# Fitting an antibody Fv to a putative bacterial endonuclease

Near the C-terminus of this putative bacterial endonuclease sits an arginine, offering a partner a positive charge, hydrogen-bond donors and a long, flattened surface. It belongs to a site built from helices and a strand, with many hydrophobic side chains. The binder is an antibody Fv, made of heavy-chain (HC) and light-chain (LC) variable domains.

Target sequence: MFTVYVLHCPSYNKIYIGFTSDLESRLKSHNIFASKGWTIKFRPWVLIYTEEYTSKAEAMKREKNFKGAKGRAEIWNMIKLRKDN

Starting design: VH: QVQLLESGGKLVKPGGSLRLSCAASGFTLRRYWMIWIRQAPGKGLEWISYIYPYSDYAIYADSLMGRFTISRDNAKNSLYLQMNSLRTEDTAVYYCARGGLPQSIPRGLGGYYDHWGQGTLVTVSS VL: DIVMTQSPLSLPVTPGEPASISCRSSQSFPPLFGHYGLEWYLQKPGQSPQLLIYLASKRASGVPDRFSGSGSGTDFTLKISRVEAEDAGVYYCMQGLKNPDTFGGGTKVEIK

The two are predicted to dock like this:
Amino acid sequence: MFTVYVLHCPSYNKIYIGFTSDLESRLKSHNIFASKGWTIKFRPWVLIYTEEYTSKAEAMKREKNFKGAKGRAEIWNMIKLRKDN
Amino acid sequence: QVQLLESGGKLVKPGGSLRLSCAASGFTLRRYWMIWIRQAPGKGLEWISYIYPYSDYAIYADSLMGRFTISRDNAKNSLYLQMNSLRTEDTAVYYCARGGLPQSIPRGLGGYYDHWGQGTLVTVSS
Amino acid sequence: DIVMTQSPLSLPVTPGEPASISCRSSQSFPPLFGHYGLEWYLQKPGQSPQLLIYLASKRASGVPDRFSGSGSGTDFTLKISRVEAEDAGVYYCMQGLKNPDTFGGGTKVEIK
Repeated sequence: MFTVYVLHCPSYNKIYIGFTSDLESRLKSHNIFASKGWTIKFRPWVLIYTEEYTSKAEAMKREKNFKGAKGRAEIWNMIKLRKDN
Repeated sequence: QVQLLESGGKLVKPGGSLRLSCAASGFTLRRYWMIWIRQAPGKGLEWISYIYPYSDYAIYADSLMGRFTISRDNAKNSLYLQMNSLRTEDTAVYYCARGGLPQSIPRGLGGYYDHWGQGTLVTVSS
Repeated sequence: DIVMTQSPLSLPVTPGEPASISCRSSQSFPPLFGHYGLEWYLQKPGQSPQLLIYLASKRASGVPDRFSGSGSGTDFTLKISRVEAEDAGVYYCMQGLKNPDTFGGGTKVEIK
């Protein structure tokens, strides 16, 4: 089982798009345990979106689509509509 | 088997406080969006708040902001709603619900409230 | 807030006959990721609500195929092809696209 996920950092208004076979462990890495990488600069991260796949190849394809200009625009529009006023 | 059970509803005077509980079984509560929704007697459904998976981040209906707080206790697999400064218009059955994680569905596009508790009645009256 | 308006408010139906419930939103729903965030719930007498339809047209797990949803933009419809006695209750549409989530006022389906 593979999860394509989107994180949002409300404080810095950043997004992160990834996929993983272990969502809980990956989220702990992003928010707590990793000592390197871009995501540690913008903690804390909130999980705002998931899709699950049985195929790694399908999850990787979906992640690539999300990282494109159209995919990112859709994600930002979702964030705008769901923002807390 | 997924189950949600609300408790703590009772008669409270205006201005009072009350904490509702929702015990979850058959799933790990921290992995899901969890929601409170209420229904005043003879009326429709009103969304109150939800809390994001793996975090304390939550959003609220604007009309209730500042009086109600959603939280979870992952060790007890339980969801809570702290209600302060209660008013007579807060009289309702309060439901907890799970925001489901359907395969290949963009979870960020709404409720998908796939499991609901039986509700707990809160009455606010002098 | 997006206002969801249902019609009719009350719908008496003879068992075995079709039923149709309309839901109209105060704002157009552009699709996100190709989907409309429109859902239908049934609250049977004395019970909590249950999810019937999500993403405007997809049936939730365990929901019979006599239930179907359709629509786009501002206009959405729930159809029951042959109403059964256990279908009695109040039907709510809900938009989950824009905060806050809002429900329609409900349509009471009564079996005659």

All structures and outcomes here are computed rather than measured, with each effect judged by comparing modelled complexes. Numbering is sequential along each chain, not by an antibody scheme. Binder residues carry the prefix HC or LC, and residues without one are the target's.

At the start, CDR-H2 lies against the strand from Val46 to Ile48, CDR-L1 covers a hydrophobic patch around Met78, and CDR-L3 meets Leu81 and the arginine, Arg82. Each round alters the working design, the best one so far, and is compared with it.

## Round 1: LC F33W

With LC F33W in CDR-L1, predicted affinity decreases. LC Phe33 nestles among Tyr49, Phe66, Glu74, Ile75 and Met78, and its backbone hydrogen-bonds to Glu74. Tryptophan still touches Tyr49, Phe66 and Glu74 but loses Ile75, Met78 and the hydrogen bond. The larger ring probably cannot settle as deeply, and new contacts from CDR-H3 do not compensate. Phenylalanine stays.

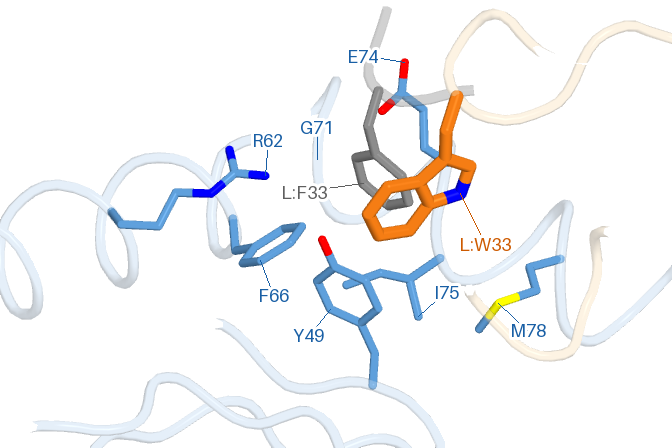
LC F33W, with the old side chain in gray, the new one in orange, and target residues including Tyr49, Phe66, Glu74, Ile75 and Met78 in blue. Each close-up shows one of several predicted models, with close polar atoms joined by dashes; the discussion ignores those that don't recur across predictions.

## Round 2: LC D101F

LC D101F in CDR-L3 is predicted to boost binding. The aspartate forms a salt bridge with Arg82, whereas phenylalanine packs against it. The backbones of HC Gly108 and LC Leu97 also gain hydrogen bonds to Arg82, and HC Leu109 meets Tyr49. Aromatic rings pair well with arginine, and here the backbone may satisfy its polar groups without the cost of desolvating a carboxylate. The substitution enters the working design.

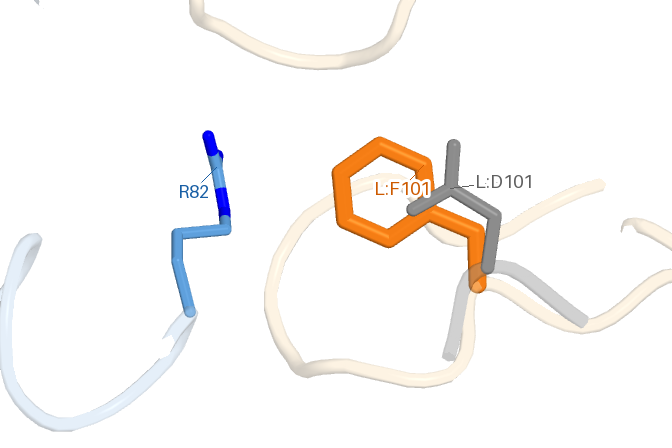
LC D101F beside target Arg82.

## Round 3: LC F33A and LC L97I

When LC F33A in CDR-L1 is combined with LC L97I in CDR-L3, predicted binding is much weaker. Alanine only grazes Tyr49 and Glu74, vacating the patch that the ring filled. Isoleucine keeps the backbone hydrogen bond to Arg82 but gives up leucine's packing on Leu81. Elsewhere, HC Trp33 loses Ile48 and HC Tyr54 loses Leu47. The missing ring is a plausible cause, although the pair cannot be separated. Neither substitution is kept.

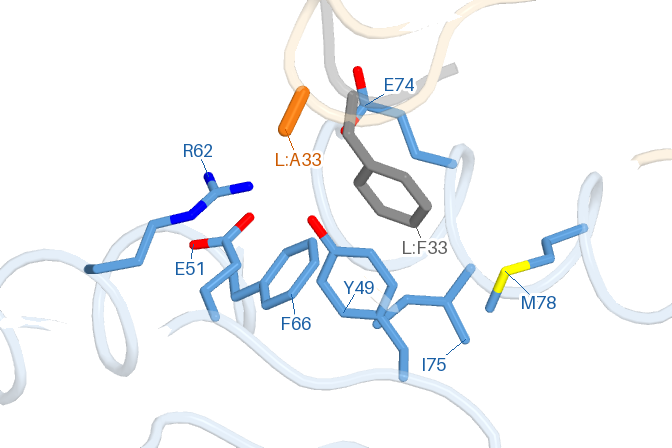
LC F33A among target residues including Tyr49, Phe66, Glu74, Ile75 and Met78.

## Round 4: LC P30V

After LC P30V in CDR-L1, predicted affinity is essentially unchanged. Neither proline nor valine makes a lasting contact with the target, and the loop appears to tolerate losing proline's rigidity. A hydrogen bond from HC Tyr50 to Arg82 disappears at no evident cost. The working design retains proline.

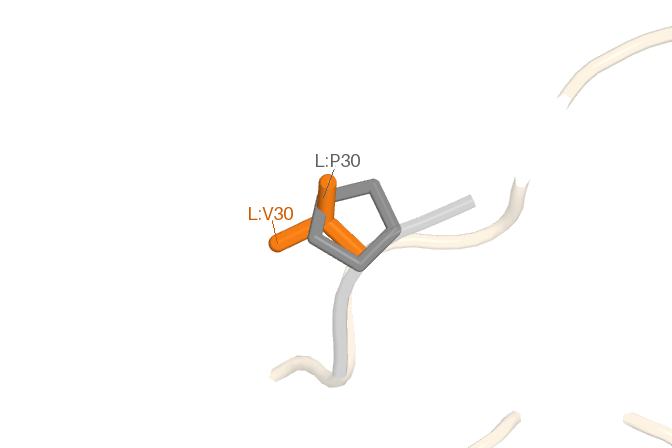
LC P30V, with no target residue near enough to be drawn.

## Round 5: HC Y57N

HC Y57N in CDR-H2 leaves predicted binding about level. Tyrosine spans Pro10 and Val46, while the shorter asparagine reaches only Val46. Elsewhere, the backbone of HC Leu109 gains a hydrogen bond to Arg82, and Asp84 loses both a hydrogen bond from LC Asn99 and a like-charged neighbor, HC Asp62. These shifts may offset one another, or the Pro10 contact may be worth little. The substitution is not adopted.

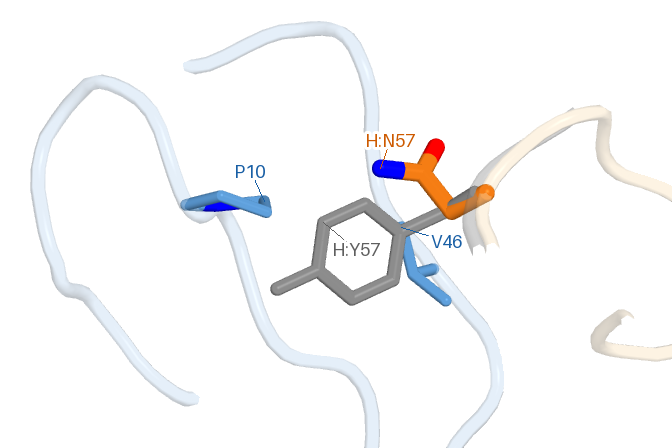
HC Y57N beside target Pro10 and Val46.

## Round 6: HC Y57S

With HC Y57S at the same position, predicted affinity holds steady. Serine also keeps Val46 and loses Pro10, this time without other changes in contacts. Since two small polar residues can stand in for tyrosine, its ring probably contributes little. The working design is unchanged.

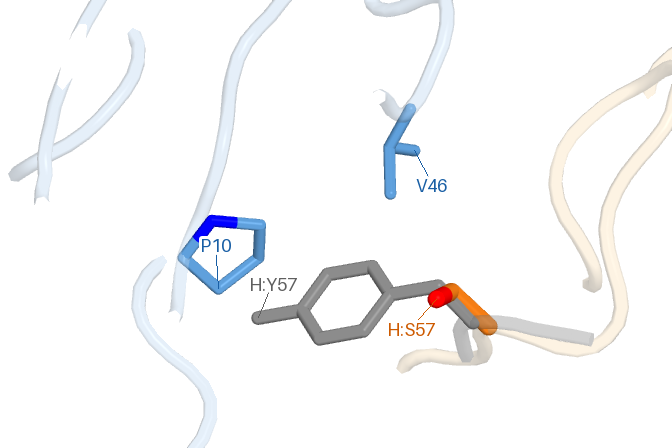
HC Y57S beside target Pro10 and Val46.

## Round 7: HC Q103L

HC Q103L in CDR-H3 makes no clear difference to predicted binding. Glutamine just brushes Glu52, whereas leucine packs against both Glu52 and Met1. A charged side chain and a chain terminus may offer too little shelter to reward a hydrophobic residue. Glutamine remains.

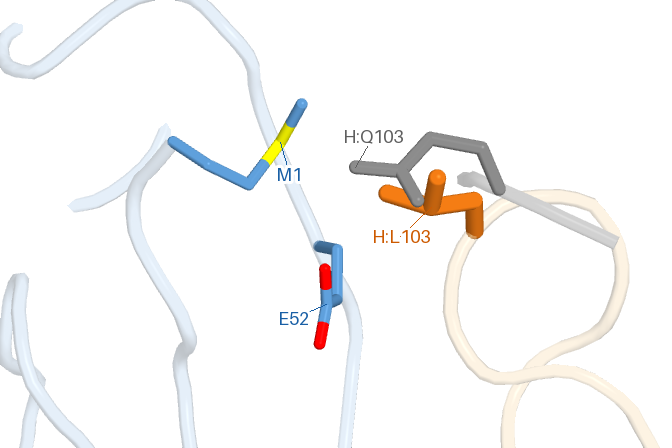
HC Q103L near target Met1 and Glu52.

## Round 8: HC R30N

Following HC R30N in CDR-H1, predicted affinity is much the same. Arginine forms a salt bridge with Glu24, but asparagine has no stable partner, and the bond from HC Tyr50 to Arg82 again drops out. Salt bridges on a protein surface compete with water, which may explain why this one seems dispensable. The substitution is set aside.

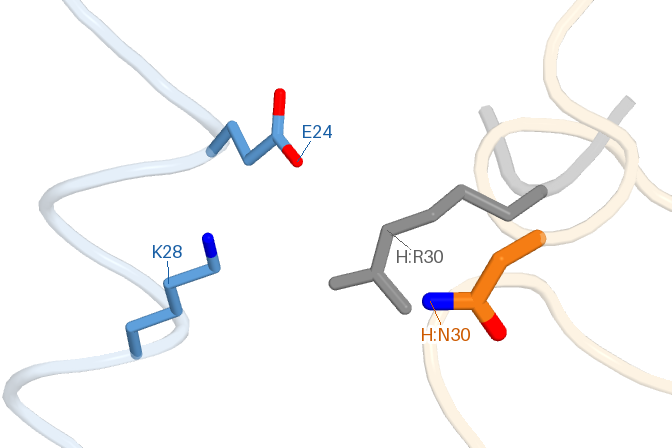
HC R30N near target Glu24 and Lys28.

## Round 9: HC P53I

For HC P53I in CDR-H2, predicted binding is neither clearly stronger nor weaker. Both side chains rest on Leu47. Either nonpolar shape appears adequate for this contact, and isoleucine's extra bulk finds no new partner. Proline is retained.

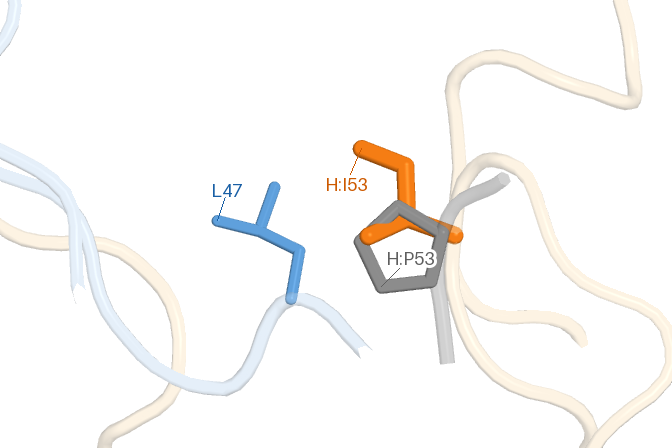
HC P53I beside target Leu47.

## Round 10: LC G96S

With LC G96S in CDR-L3, predicted affinity is higher. Serine makes the same backbone hydrogen bond to Arg82 as glycine, so its own contacts do not explain the gain. Elsewhere, HC Ile59 packs on Asp84, and LC Asn99 hydrogen-bonds to the backbone of Lys83. Serine is less flexible than glycine and may steady the loop against the target's C-terminus. It joins the working design.

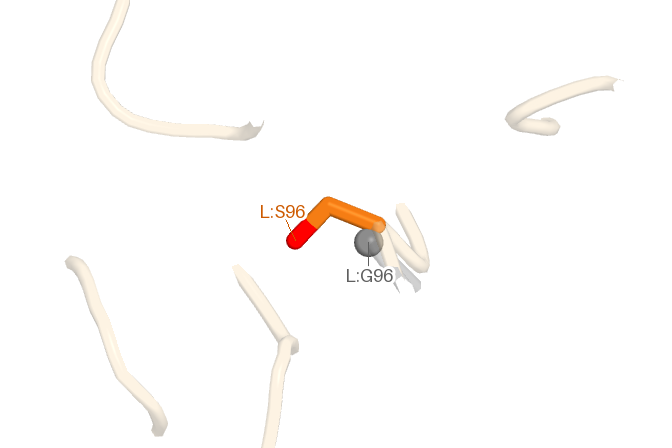
LC G96S, with no target residue close enough to appear.

## Round 11: HC S55R and HC Y57L

Together, HC S55R and HC Y57L in CDR-H2 are predicted to diminish binding sharply. Serine scarcely reaches Val46, while arginine lies across Pro44 and Val46. Leucine keeps Val46 but loses tyrosine's contact with Pro10. Farther away, HC Ile105 gains packing on Glu51 and Tyr53, while hydrogen bonds to Arg82, Lys83 and Asp84 are lost or rearranged, suggesting a shifted fit. The tolerance of position 57 casts suspicion on the bulky arginine, but neither substitution is tested alone. Both are discarded.

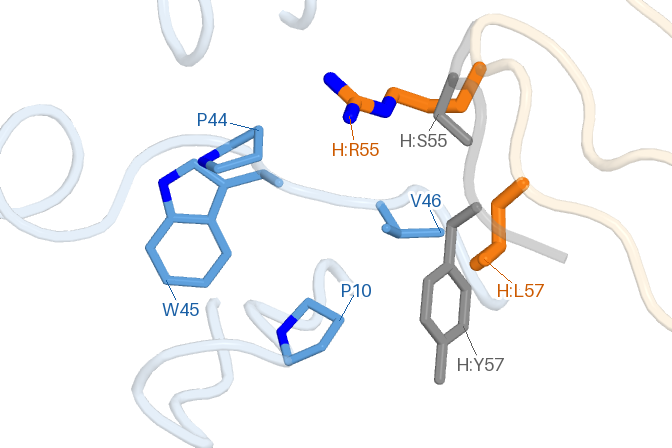
HC S55R and HC Y57L near target Pro10, Pro44, Trp45 and Val46.

## Round 12: LC L97F

LC L97F in CDR-L3 leaves predicted affinity about where it was. Phenylalanine preserves both the packing on Leu81 and the backbone hydrogen bond to Arg82. LC Leu32 gains contact with Leu81, while HC Tyr50 loses its bond to Arg82. Either large hydrophobic side chain seems to serve, and leucine stays.

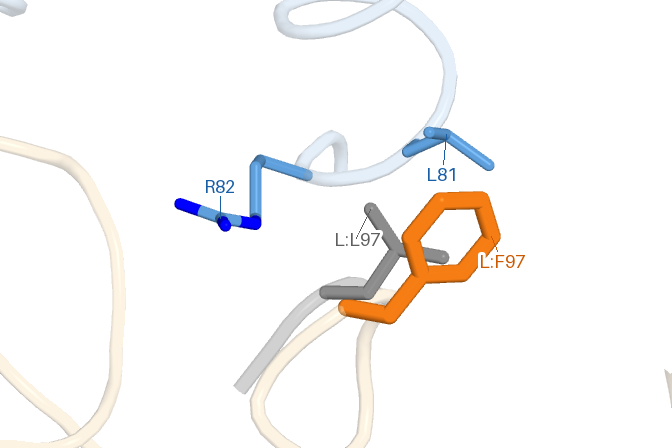
LC L97F beside target Leu81 and Arg82.

## Round 13: HC R30P and HC L109S

With HC R30P in CDR-H1 and HC L109S in CDR-H3, predicted affinity increases. Proline makes no persistent contact, removing both the salt bridge to Glu24 and a possible repulsion from Lys28. Serine, like leucine, touches Tyr49 and hydrogen-bonds to Arg82 through its backbone. HC Pro106 gains packing and a backbone-to-backbone hydrogen bond with Glu52, and HC Pro53 packs on Leu47, though hydrogen bonds to Lys83 and Asp84 are lost.

Removing the arginine was neutral in round 8, so charge alone is an unlikely explanation. Proline may stiffen CDR-H1, or the smaller serine may let CDR-H3 settle closer. The credit belongs to the pair, and both are carried forward.

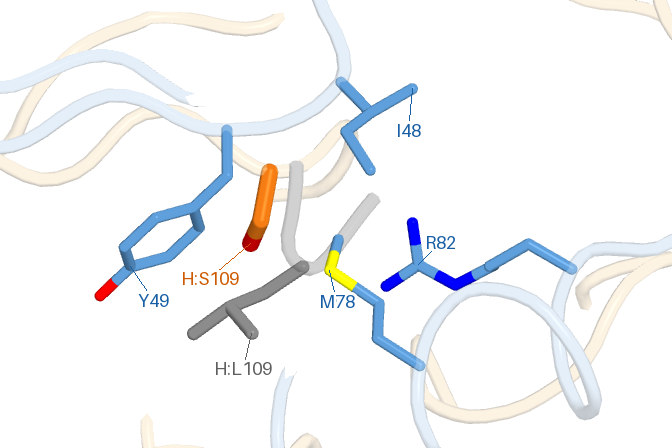
HC L109S among target Ile48, Tyr49, Met78 and Arg82.

## Round 14: HC Y54N

After HC Y54N in CDR-H2, predicted affinity is far lower. Tyrosine bridges helical Leu23, Glu24 and Leu27 and the strand residue Leu47. Asparagine makes only glancing contact with Leu27, and HC Pro106 loses its packing on Glu52. A short polar side chain probably leaves this leucine-rich surface uncovered. The working design keeps tyrosine.

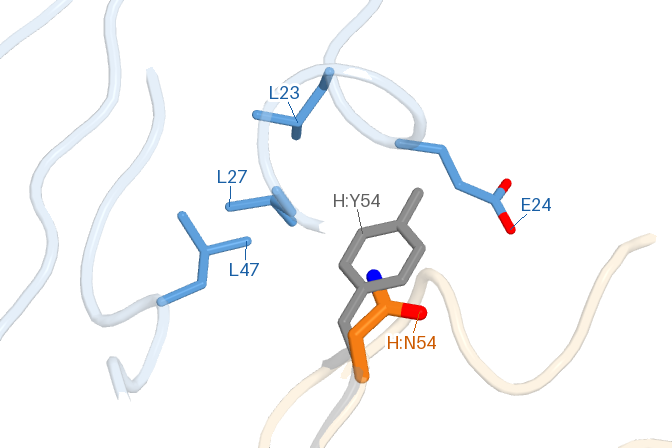
HC Y54N beside target Leu23, Glu24, Leu27 and Leu47.

## Round 15: HC Y52E and HC Y57F

Pairing HC Y52E with HC Y57F in CDR-H2 makes predicted binding much weaker. Beforehand, HC Tyr52 covers Val46 and Ile48, and HC Tyr57 covers Pro10 and Val46. The variant cannot be placed reliably on the target, so its contacts are unknown. A carboxylate against hydrophobic strand residues is a likelier problem than a missing hydroxyl at a tolerant position, but this remains an inference. Neither substitution is kept.

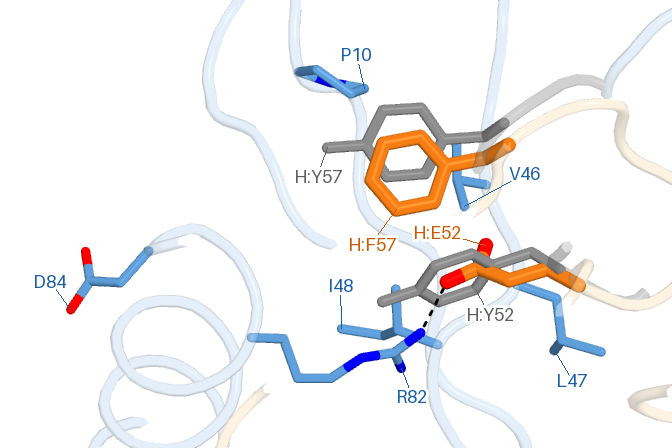
HC Y52E and HC Y57F with target residues including Pro10, Val46 and Ile48.

## The resulting design

The best design overall is that of round 13, carrying LC D101F, LC G96S, HC R30P and HC L109S. Its predicted affinity is far higher than that of the starting design, and its interface is modelled with confidence.

Final design: VH: QVQLLESGGKLVKPGGSLRLSCAASGFTLPRYWMIWIRQAPGKGLEWISYIYPYSDYAIYADSLMGRFTISRDNAKNSLYLQMNSLRTEDTAVYYCARGGLPQSIPRGSGGYYDHWGQGTLVTVSS VL: DIVMTQSPLSLPVTPGEPASISCRSSQSFPPLFGHYGLEWYLQKPGQSPQLLIYLASKRASGVPDRFSGSGSGTDFTLKISRVEAEDAGVYYCMQSLKNPFTFGGGTKVEIK

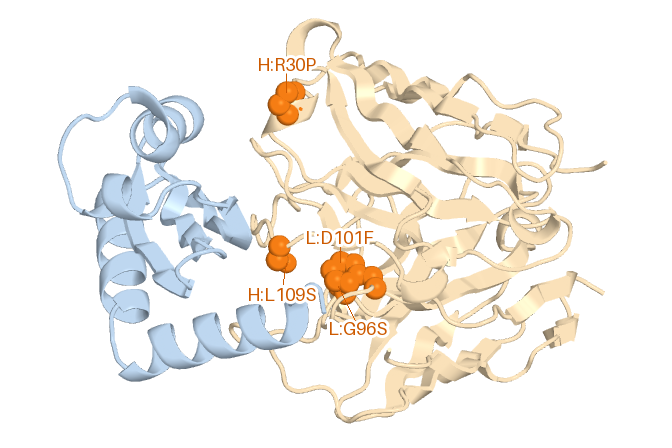
The whole final complex, with the target in pale blue, the binder in pale orange and side chains that differ from the start as orange spheres.

## What this target wants from a binder

The predictions favor well-fitted aromatic rings on the hydrophobic patches: LC Phe33 among Tyr49, Phe66, Ile75 and Met78, HC Tyr54 over Leu23, Leu27 and Leu47, and probably HC Tyr52 on Val46 and Ile48. At Arg82 they favor phenylalanine over aspartate at LC 101, with hydrogen bonds supplied by the CDR-L3 and CDR-H3 backbones. Leu81 accepts leucine or phenylalanine at LC 97. Serine is preferred to glycine at LC 96, and HC Pro30 and HC Ser109 are favored as a pair.

The predictions argue against enlarging LC Phe33 to tryptophan or shrinking HC Tyr54 to asparagine. Less certainly, because they come from paired substitutions, they disfavor alanine at LC 33, glutamate at HC 52 and arginine at HC 55. The single substitutions tried at LC 30, HC 53, HC 57 and HC 103 make little predicted difference, and the salt bridge to Glu24 appears unnecessary.